Fitting an antibody Fv to a Niveibacterium surface protein

This site poses a problem of mixed chemistry. Methionines and aromatic rings lie among acidic, basic and hydroxyl-bearing side chains, spread over helix, strand and loop. A binder has to cover the greasy parts without leaving buried polar groups short of partners. The target is an RT0821/Lpp0805 family surface protein from Niveibacterium, possibly just one domain of it.

Target sequence: MQVRRFTYMCALGLVLGAQQAAAFNIQFASEVPSAHFSEADRATHEQMLRTLLATAPDGKRMSWDNPGTRSGGAAVARRTTAQQGKRCRDVQIKTYFRALKADNTMRACQGEDGNWTLAN

Starting Fv: VH: EVQLVQSGAEVKKPGSSVKVSCKASGGNFSEDIISWVRQAPGQGLEWMGGYDIKKGKANYAQKFQGRVTITADESTSTAYMELSSLRSEDTAVYYCARSMYNPFFPNKDGNRAMHYWGQGTLVTVSS VL: DIQMTQSPSSLSASVGDRVTITCRASQSISDKVNWYQQKPGKAPKLLIYDADKFFSGVPSRFSGSGSGTDFTLTISSLQPEDFATYYCQQHYSVRYTFGQGTKLEIK

Folding the sequences together gives this model.
């Protein structure tokens, strides 16, 4: 089994780093907070999302805030259901970089390897 | 780039006072809360007090009320802690710590922990 | 003042172990607990804020949980650099207090 990082398709903030440009339906790199995240801030954002999806009950908000870079993120998962034998959740993701903000909601499903991917 | 640099070690006699400085760089000092935390040899961390620079308001631990004064000078981005009536049990390392503010993050989720710490200042009180 | 009681006071563990440190408040304090790591001769470093929130630059093996009176810091797979003293700190009151610390040592 290959352990996959939280994929670009599962989290808009995670996949719009300086090295990757995909999975956002509409994006402009300078207008999306995650495009400005430092490497450390991006890693923290990804960890927050992995922990949220794997362990947080529906409605529990998880977040991180780095006042030193004025960066942050928050997310909440809802509507956890079984779909075709997979655990699926709606996830609302907010990102912040200085005055830039984004708020996106998507549905993600957990595969047999424990990784989360976007549901079509 | 965020730094706190404290004044050097001091040796003091019982009954005297000490004033330790803490110069901040990076971020917006005017929005910080500056805490002072001490640690006696072999002991744990002990919060002495904090100063909310924007509000101009200090809060002190009960143990130190009346002996400690925490101030800040915004023009030099420097905080100060003065401890009076020193005794031998005040021998400790004194840290300043900075709780920064992100004005763009929702307050309910905002991080006001002590994000960055100075290097510590050893104050030795001996006869 | 609000008392914070940590358990255990000291702990021996091996590299790779899962480690759990707890902190109990003398009254309900919502999620207003921060966790710090301190190595000998160094200033403390922030690990976790407000019980379970992540701080940038902190390795992902560190996580926090709890609310009310009982709080936990977890290290999922202990590394050699994690041997240090750990402190909880409440900021529910304007008068902050620290727990007494938990020293984590090599077994």
């Amino acid at each position: 089994m290959q352990v996959r990082r939280f994929t670009y398709m599962c989290a808009l903030g995670l996949v719009l780093g300086a090295q990757q440009a995909a999975a956002f339906n509409i994006q402009f790199a300078s207008e999306v907070p995650s495009a400005h995240f430092s490497e450390a801030d991006r890693a923290t954002h990804e960890q927050m999302l992995r922990t949220l999806l794997a362990t947080a009950p529906d409605g529990k908000r998880m977040s991180w805030d780095n006042p030193g870079t004025r960066s942050g993120g928050a997310a909440v998962a809802r509507r956890t259901t079984a779909q075709q034998g997979k655990r699926c959740r709606d996830v609302q993701i907010k990102t912040y970089f200085r005055a830039l903000k984004a708020d996106n909601t998507m549905r993600a499903c957990q595969g047999e390897d424990g990784n989360w991917t976007l549901a079509n | 780039e965020v730094q706190l640099v404290q004044s050097g070690a001091e040796v003091k006699k019982p009954g005297s006072s000490v004033k330790v400085s803490c110069k901040a760089s990076g971020g917006n000092f005017s929005e910080d809360i500056i805490s002072w935390v001490r640690q006696a040899p072999g002991q744990g961390l002990e919060w002495m007090g904090g100063y909310d620079i924007k509000k101009g308001k200090a809060n002190y631990a009960q143990k130190f009320q009346g002996r400690v004064t925490i101030t800040a000078d915004e023009s030099t981005s420097t905080a100060y802690m003065e401890l009076s009536s020193l005794r031998s049990e005040d021998t400790a390392v004194y840290y300043c710590a900075r709780s920064m503010y992100n004005p763009f993050f929702p307050n309910k989720d905002g991080n006001r922990a002590m994000h960055y710490w100075g290097q510590g200042t050893l104050v030795t009180v001996s006869s | 003042d609000i008392q914070m009681t940590q358990s255990p006071s000291s702990l021996s563990a091996s590299v790779g172990d899962r480690v759990t440190i707890t902190c109990r408040a003398s009254q309900s304090i919502s999620d207003k607990v921060n966790w710090y790591q301190q190595k000998p001769g160094k200033a403390p470093k922030l690990l976790i804020y407000d019980a379970d929130k992540f701080f940038s630059g902190v390795p992902s093996r560190f996580s926090g949980s709890g609310s009310g009176t009982d709080f936990t810091l977890t290290i999922s797979s202990l590394q050699p650099e994690d041997f240090a003293t750990y402190y909880c700190q409440q900021h529910y009151s304007v008068r902050y207090t620290f727990g007494q610390g938990t020293k984590l040592e090599i077994k």

All structures and binding effects here come from calculation rather than experiment. Numbering runs sequentially along each chain, without an antibody scheme. Binder residues are marked heavy or light, and unmarked residues belong to the target.

At the start, the heavy chain's CDR-H3 loop lies against Asp65, Pro67 and Tyr96. The light chain's CDR-L2 spans the helix bearing Asp41 and Met48 and the strand bearing Ser63 and Trp64. Each candidate is made from the best design so far and compared with it.

The first candidate combines heavy Asp109→Gln in CDR-H3 with light Lys53→Leu and Phe55→Leu in CDR-L2. Computed binding goes down sharply. Heavy Asp109 has no lasting contact, light Lys53 only grazes Ser63, and light Phe55 brushes Thr44, Asp65 and Pro67. The variant cannot be placed reliably on the target, a loss these faint contacts do not explain.

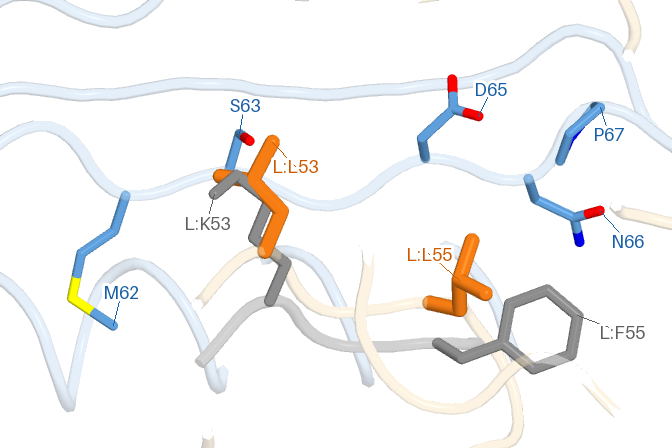
Light Phe55→Leu and Lys53→Leu near Ser63, Asp65 and Pro67, with old side chains gray, new ones orange and target residues blue. Dashes in these pictures mark polar contacts in a single prediction; the discussion ignores those that don't recur across predictions.

Next come heavy Pro106→Asp and Asn111→Arg, both in CDR-H3, with light Phe55→His. The modelled interface deteriorates severely, and no dependable binding geometry emerges. Heavy Pro106 has no steady partner and heavy Asn111 only skims Asp65. Proline restricts the backbone, so replacing it could loosen the loop, though either companion edit could be responsible.

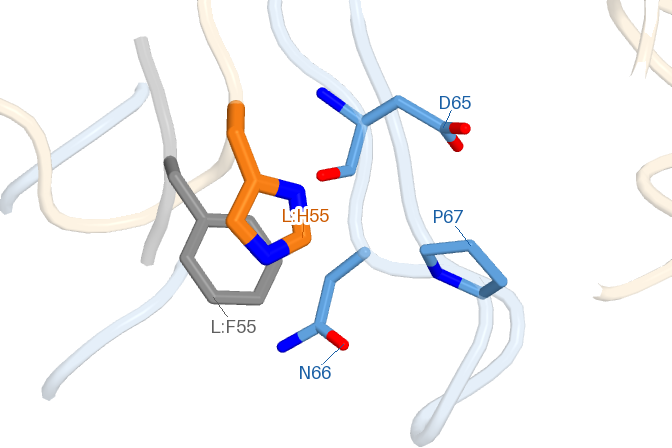
Light Phe55→His beside Asp65, Asn66 and Pro67.

Heavy Phe104→Leu and Phe105→Asn in CDR-H3, together with light Tyr49→Glu in the framework, are predicted to be strongly deleterious. Heavy Phe104 originally lies against Arg98 and Ala99, heavy Phe105 covers Asp65, Gly72, Gly73 and Tyr96, and light Tyr49 rests on Asp65. The variant's placement is uncertain. Three rings disappear at once, and the new glutamate may be repelled by Asp65.

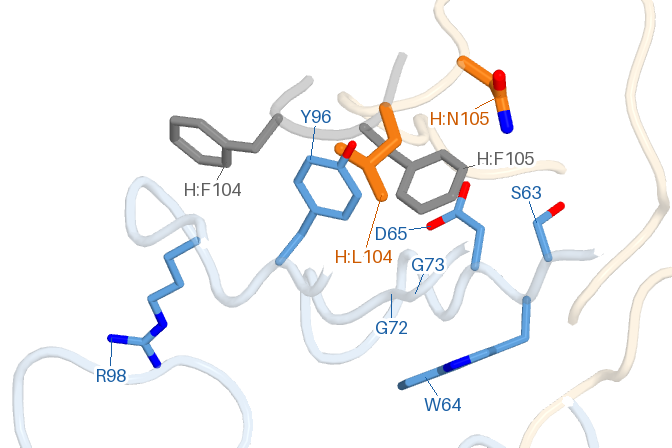
Heavy Phe104→Leu and Phe105→Asn, laid onto the earlier design's pose near Asp65, Tyr96 and Arg98.

Pairing heavy Asn111→Leu with light Ser56→Arg in CDR-L2 is expected to hurt badly. Light Ser56 hydrogen-bonds to Asp41 and sits against Asn66. Arginine might seem a natural partner for that aspartate, but it needs far more room than serine. Crowding is one possible reason that no credible complex forms in the model.

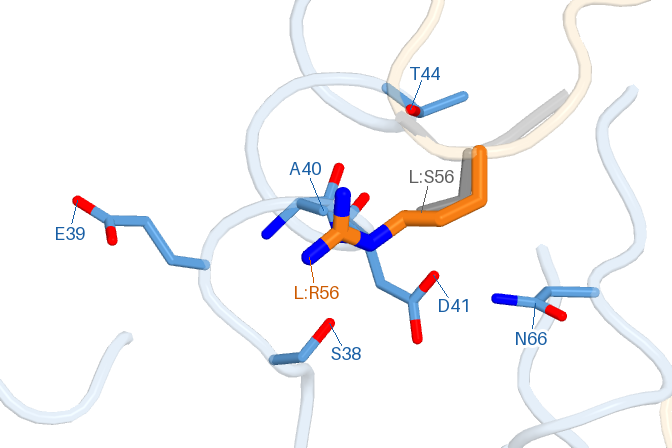
Light Ser56→Arg, laid onto the earlier design's pose near Asp41, Thr44 and Asn66.

With heavy Pro106→Gln and light Ser56→Ala, computed binding goes down. Heavy Gln106, like the proline, finds no lasting partner. Light Ala56 stays against Asn66 and makes a backbone hydrogen bond with Asp65, but has no hydroxyl to offer Asp41. A small residue appears to fit here, and the missing hydroxyl may account for some of the cost.

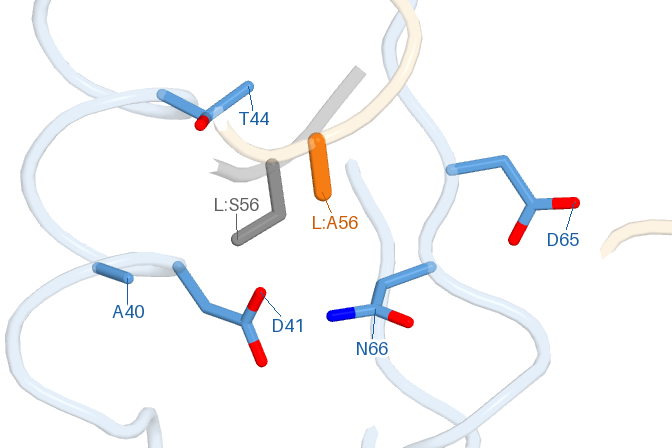
Light Ser56→Ala among Asp41, Thr44, Asp65 and Asn66.

Another candidate joins heavy Pro106→Arg to light Phe55→Leu, and the modelled interface deteriorates greatly. No trustworthy arrangement remains to inspect. Neither original residue makes much contact, so any role they have may lie in shaping their loops.

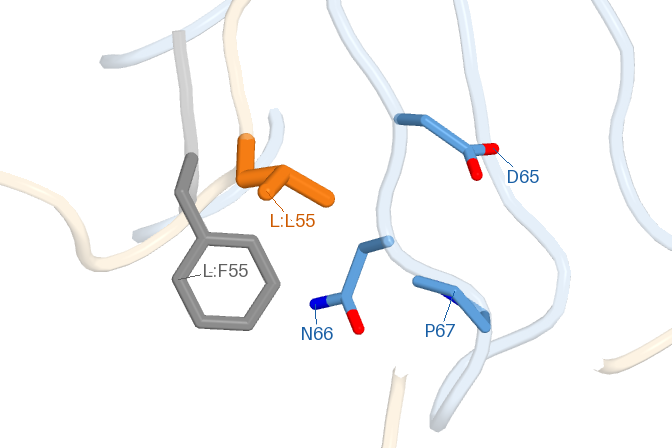
Light Phe55→Leu next to Asp65, Asn66 and Pro67.

Heavy Asn102→Tyr in CDR-H3, with light Phe54→His and Ser56→Met in CDR-L2, is predicted to be highly deleterious. Heavy Asn102 normally hydrogen-bonds to Asp65. Light Phe54 nestles among Gln47, Met48, Thr51, Met62 and Trp64, while its backbone pairs with Ser63. Histidine is probably too polar for that largely greasy patch, and the other edits replace small hydrogen-bonding groups with bulk. The variant has no reliable placement to help separate these effects.

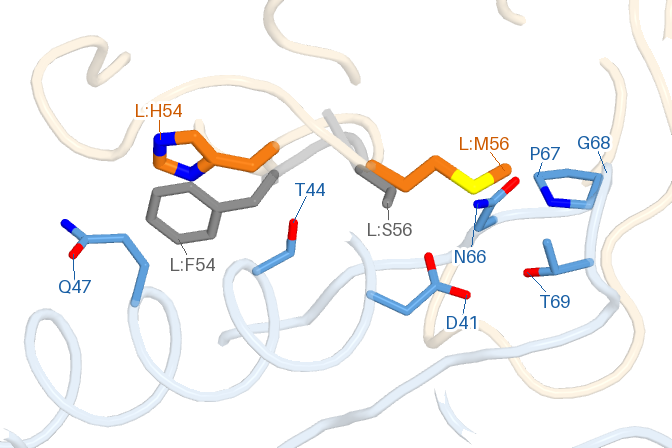
Light Phe54→His and Ser56→Met, laid onto the earlier design's pose near Asp41, Thr44, Gln47 and Asn66.

For heavy Phe105→Leu and Asn111→Asp with light Lys53→Asp, computed binding goes up. Heavy Leu105 keeps Asp65 and Tyr96 but lets go of the two glycines, and heavy Asp111 has no steady contact. Where the lysine only grazed Ser63, light Asp53 hydrogen-bonds to both its side chain and its backbone. A short carboxylate can accept bonds from a hydroxyl and a backbone NH, which makes this an attractive explanation, though the edits are not tested separately. All three are carried forward in the best design so far.

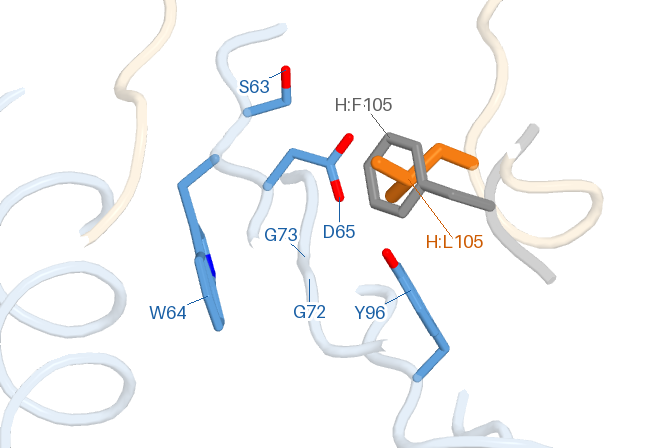
Heavy Phe105→Leu near Asp65, Gly72, Gly73 and Tyr96.

On that background, heavy Met100→Glu in CDR-H3, heavy Leu105→Phe and light Asp53→Lys are expected to hurt a great deal. The binder no longer settles convincingly on the target. Two edits are reversions, one removing the carboxylate that holds Ser63. The remaining edit puts a charge where heavy Met100 lies on Pro67, whose nonpolar ring offers it little compensation.

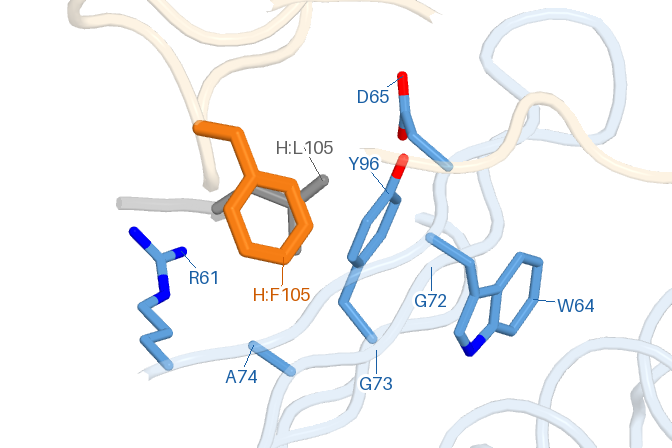
Heavy Leu105→Phe near Arg61, Asp65 and Tyr96.

Heavy Phe104→Ala plus light Phe54→Asn sends computed binding steeply down. Heavy Phe104, which now touches Tyr96, Ala99 and Lys101, gives way to an alanine against Gly73 and Lys94. Light Asn54 retains no steady contact, giving up the greasy patch and the backbone bonds with Ser63 and Asp65. The binder shifts: heavy Pro103 reaches Lys101, but hydrogen bonds vanish from heavy Tyr116 to Asn66 and from light Ser56 to Asp41 and Thr44. This suggests that light Phe54 is an anchor, although the alanine may contribute to the loss.

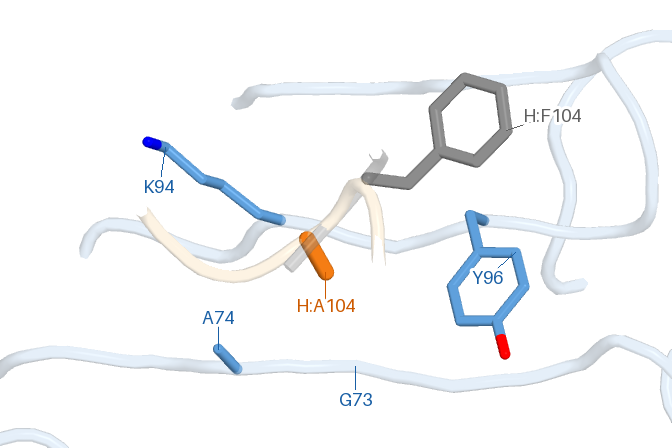
Heavy Phe104→Ala near Gly73, Lys94 and Tyr96, with the old binder laid onto the new pose.

When heavy Pro106→Thr accompanies light Tyr49→Ser, the modelled interface deteriorates drastically. In the best design so far, heavy Pro106 just brushes Arg61, while light Tyr49 lies along Trp64 and Asp65 and hydrogen-bonds to Ser63 and the Trp64 backbone. Serine keeps a hydroxyl but lacks the ring's reach and surface, which may be why the variant finds no well-defined position.

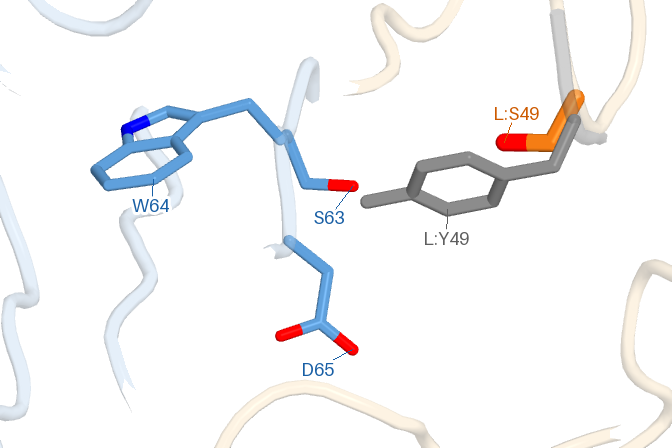
Light Tyr49→Ser facing Ser63, Trp64 and Asp65.

Heavy Phe104→Leu with light Asp52→Glu in CDR-L2 is predicted to be beneficial. Heavy Leu104 leaves Ala99 and Lys101 and settles against Gly73, Lys94, Thr95 and Tyr96. Light Glu52 preserves the aspartate's salt bridge to Lys60. Heavy Pro103 also gains Lys101, and light Asp53 gains Met62. Leucine may fit this strand surface better than a flat ring, though glutamate's extra reach could matter too. The same leucine appeared in an earlier losing candidate, so a group's outcome need not apply to each edit. Both edits join the best design so far.

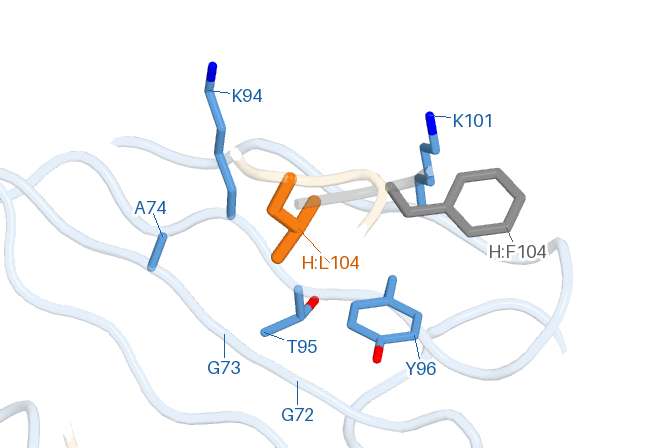
Heavy Phe104→Leu among Gly73, Lys94, Thr95, Tyr96 and Lys101.

With heavy Leu104→Phe and light Asp53→Lys, computed binding goes down by a wide margin. The ring moves off to Arg70, Arg98 and Ala99, and the lysine makes only a glancing contact with Ser63, losing the hydrogen bonds. As the binder shifts, light Gly57 and Ser60 pick up Thr44 and Gln47 respectively, but heavy Asn102 loses its close fit against Asp65 and heavy Pro103 leaves Tyr96 and Lys101. The replaced residues seem to help hold the binder in register.

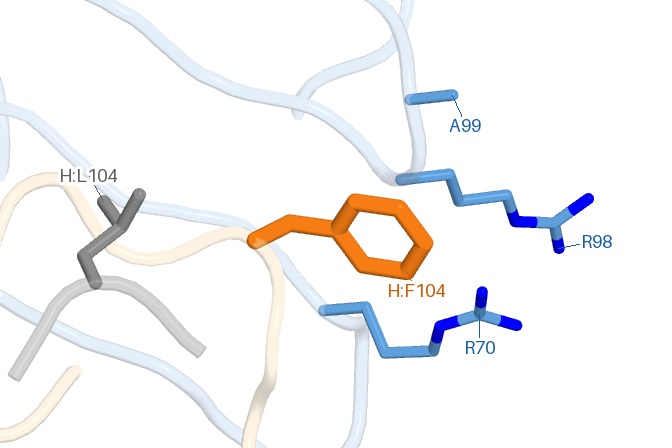
Heavy Leu104→Phe near Arg70, Arg98 and Ala99, with the old binder laid onto the new pose.

Three CDR-H3 edits, heavy Pro103→Gln, Leu104→Ile and His115→Leu, are expected to hurt severely. Beforehand, heavy Pro103 rests on Tyr96 and Lys101, heavy Leu104 fits beside it, and heavy His115 touches Pro67. Afterwards the binder cannot be positioned with confidence. Losing proline's rigidity and moving the side-chain branch closer to the backbone could both distort the loop.

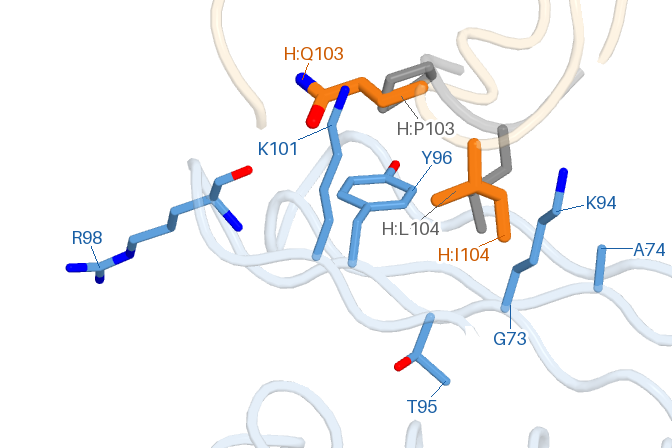
Heavy Leu104→Ile and Pro103→Gln near Lys94, Tyr96 and Lys101.

The overall best design carries heavy Phe104→Leu, Phe105→Leu and Asn111→Asp, and light Asp52→Glu and Lys53→Asp. Its predicted binding is far better than that of the start, and its interface is modelled with confidence.

Final Fv: VH: EVQLVQSGAEVKKPGSSVKVSCKASGGNFSEDIISWVRQAPGQGLEWMGGYDIKKGKANYAQKFQGRVTITADESTSTAYMELSSLRSEDTAVYYCARSMYNPLLPNKDGDRAMHYWGQGTLVTVSS VL: DIQMTQSPSSLSASVGDRVTITCRASQSISDKVNWYQQKPGKAPKLLIYDAEDFFSGVPSRFSGSGSGTDFTLTISSLQPEDFATYYCQQHYSVRYTFGQGTKLEIK

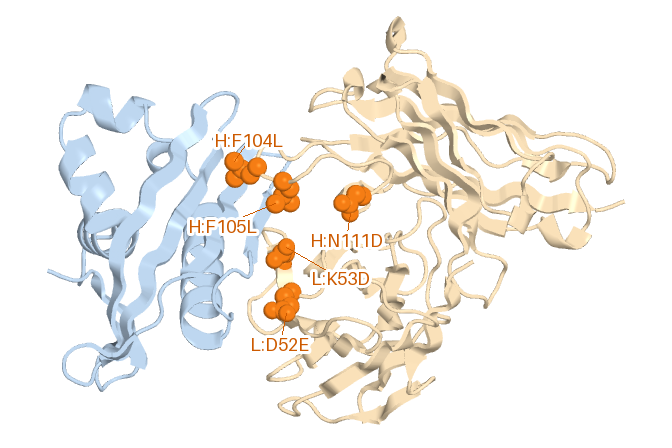
The whole final complex, with the target pale blue, the binder pale orange and side chains that differ from the start as orange spheres.

The predictions favor a CDR-L2 that follows the target strand closely. That means an acid at light 52 for Lys60, aspartate at light 53 for Ser63, a hydrophobic ring at light 54 for the Met48, Met62 and Trp64 patch, and a small hydroxyl at light 56 for Asp41 and Thr44. Light Tyr49 adds both surface and hydrogen bonds along the strand.

In CDR-H3, they favor heavy Asn102 bonded to Asp65, heavy Pro103 and Leu104 against Tyr96, and heavy Leu105, which ends up against Arg61. Heavy Met100, His115 and Tyr116 join light Phe55 around Pro67.

They disfavor polar replacements for light Phe54, bulk at light 56, loss of the light Tyr49 ring, a return to lysine at light 53, and replacement of heavy Pro103 or Pro106. Since every candidate combines edits, each single-position preference remains an inference.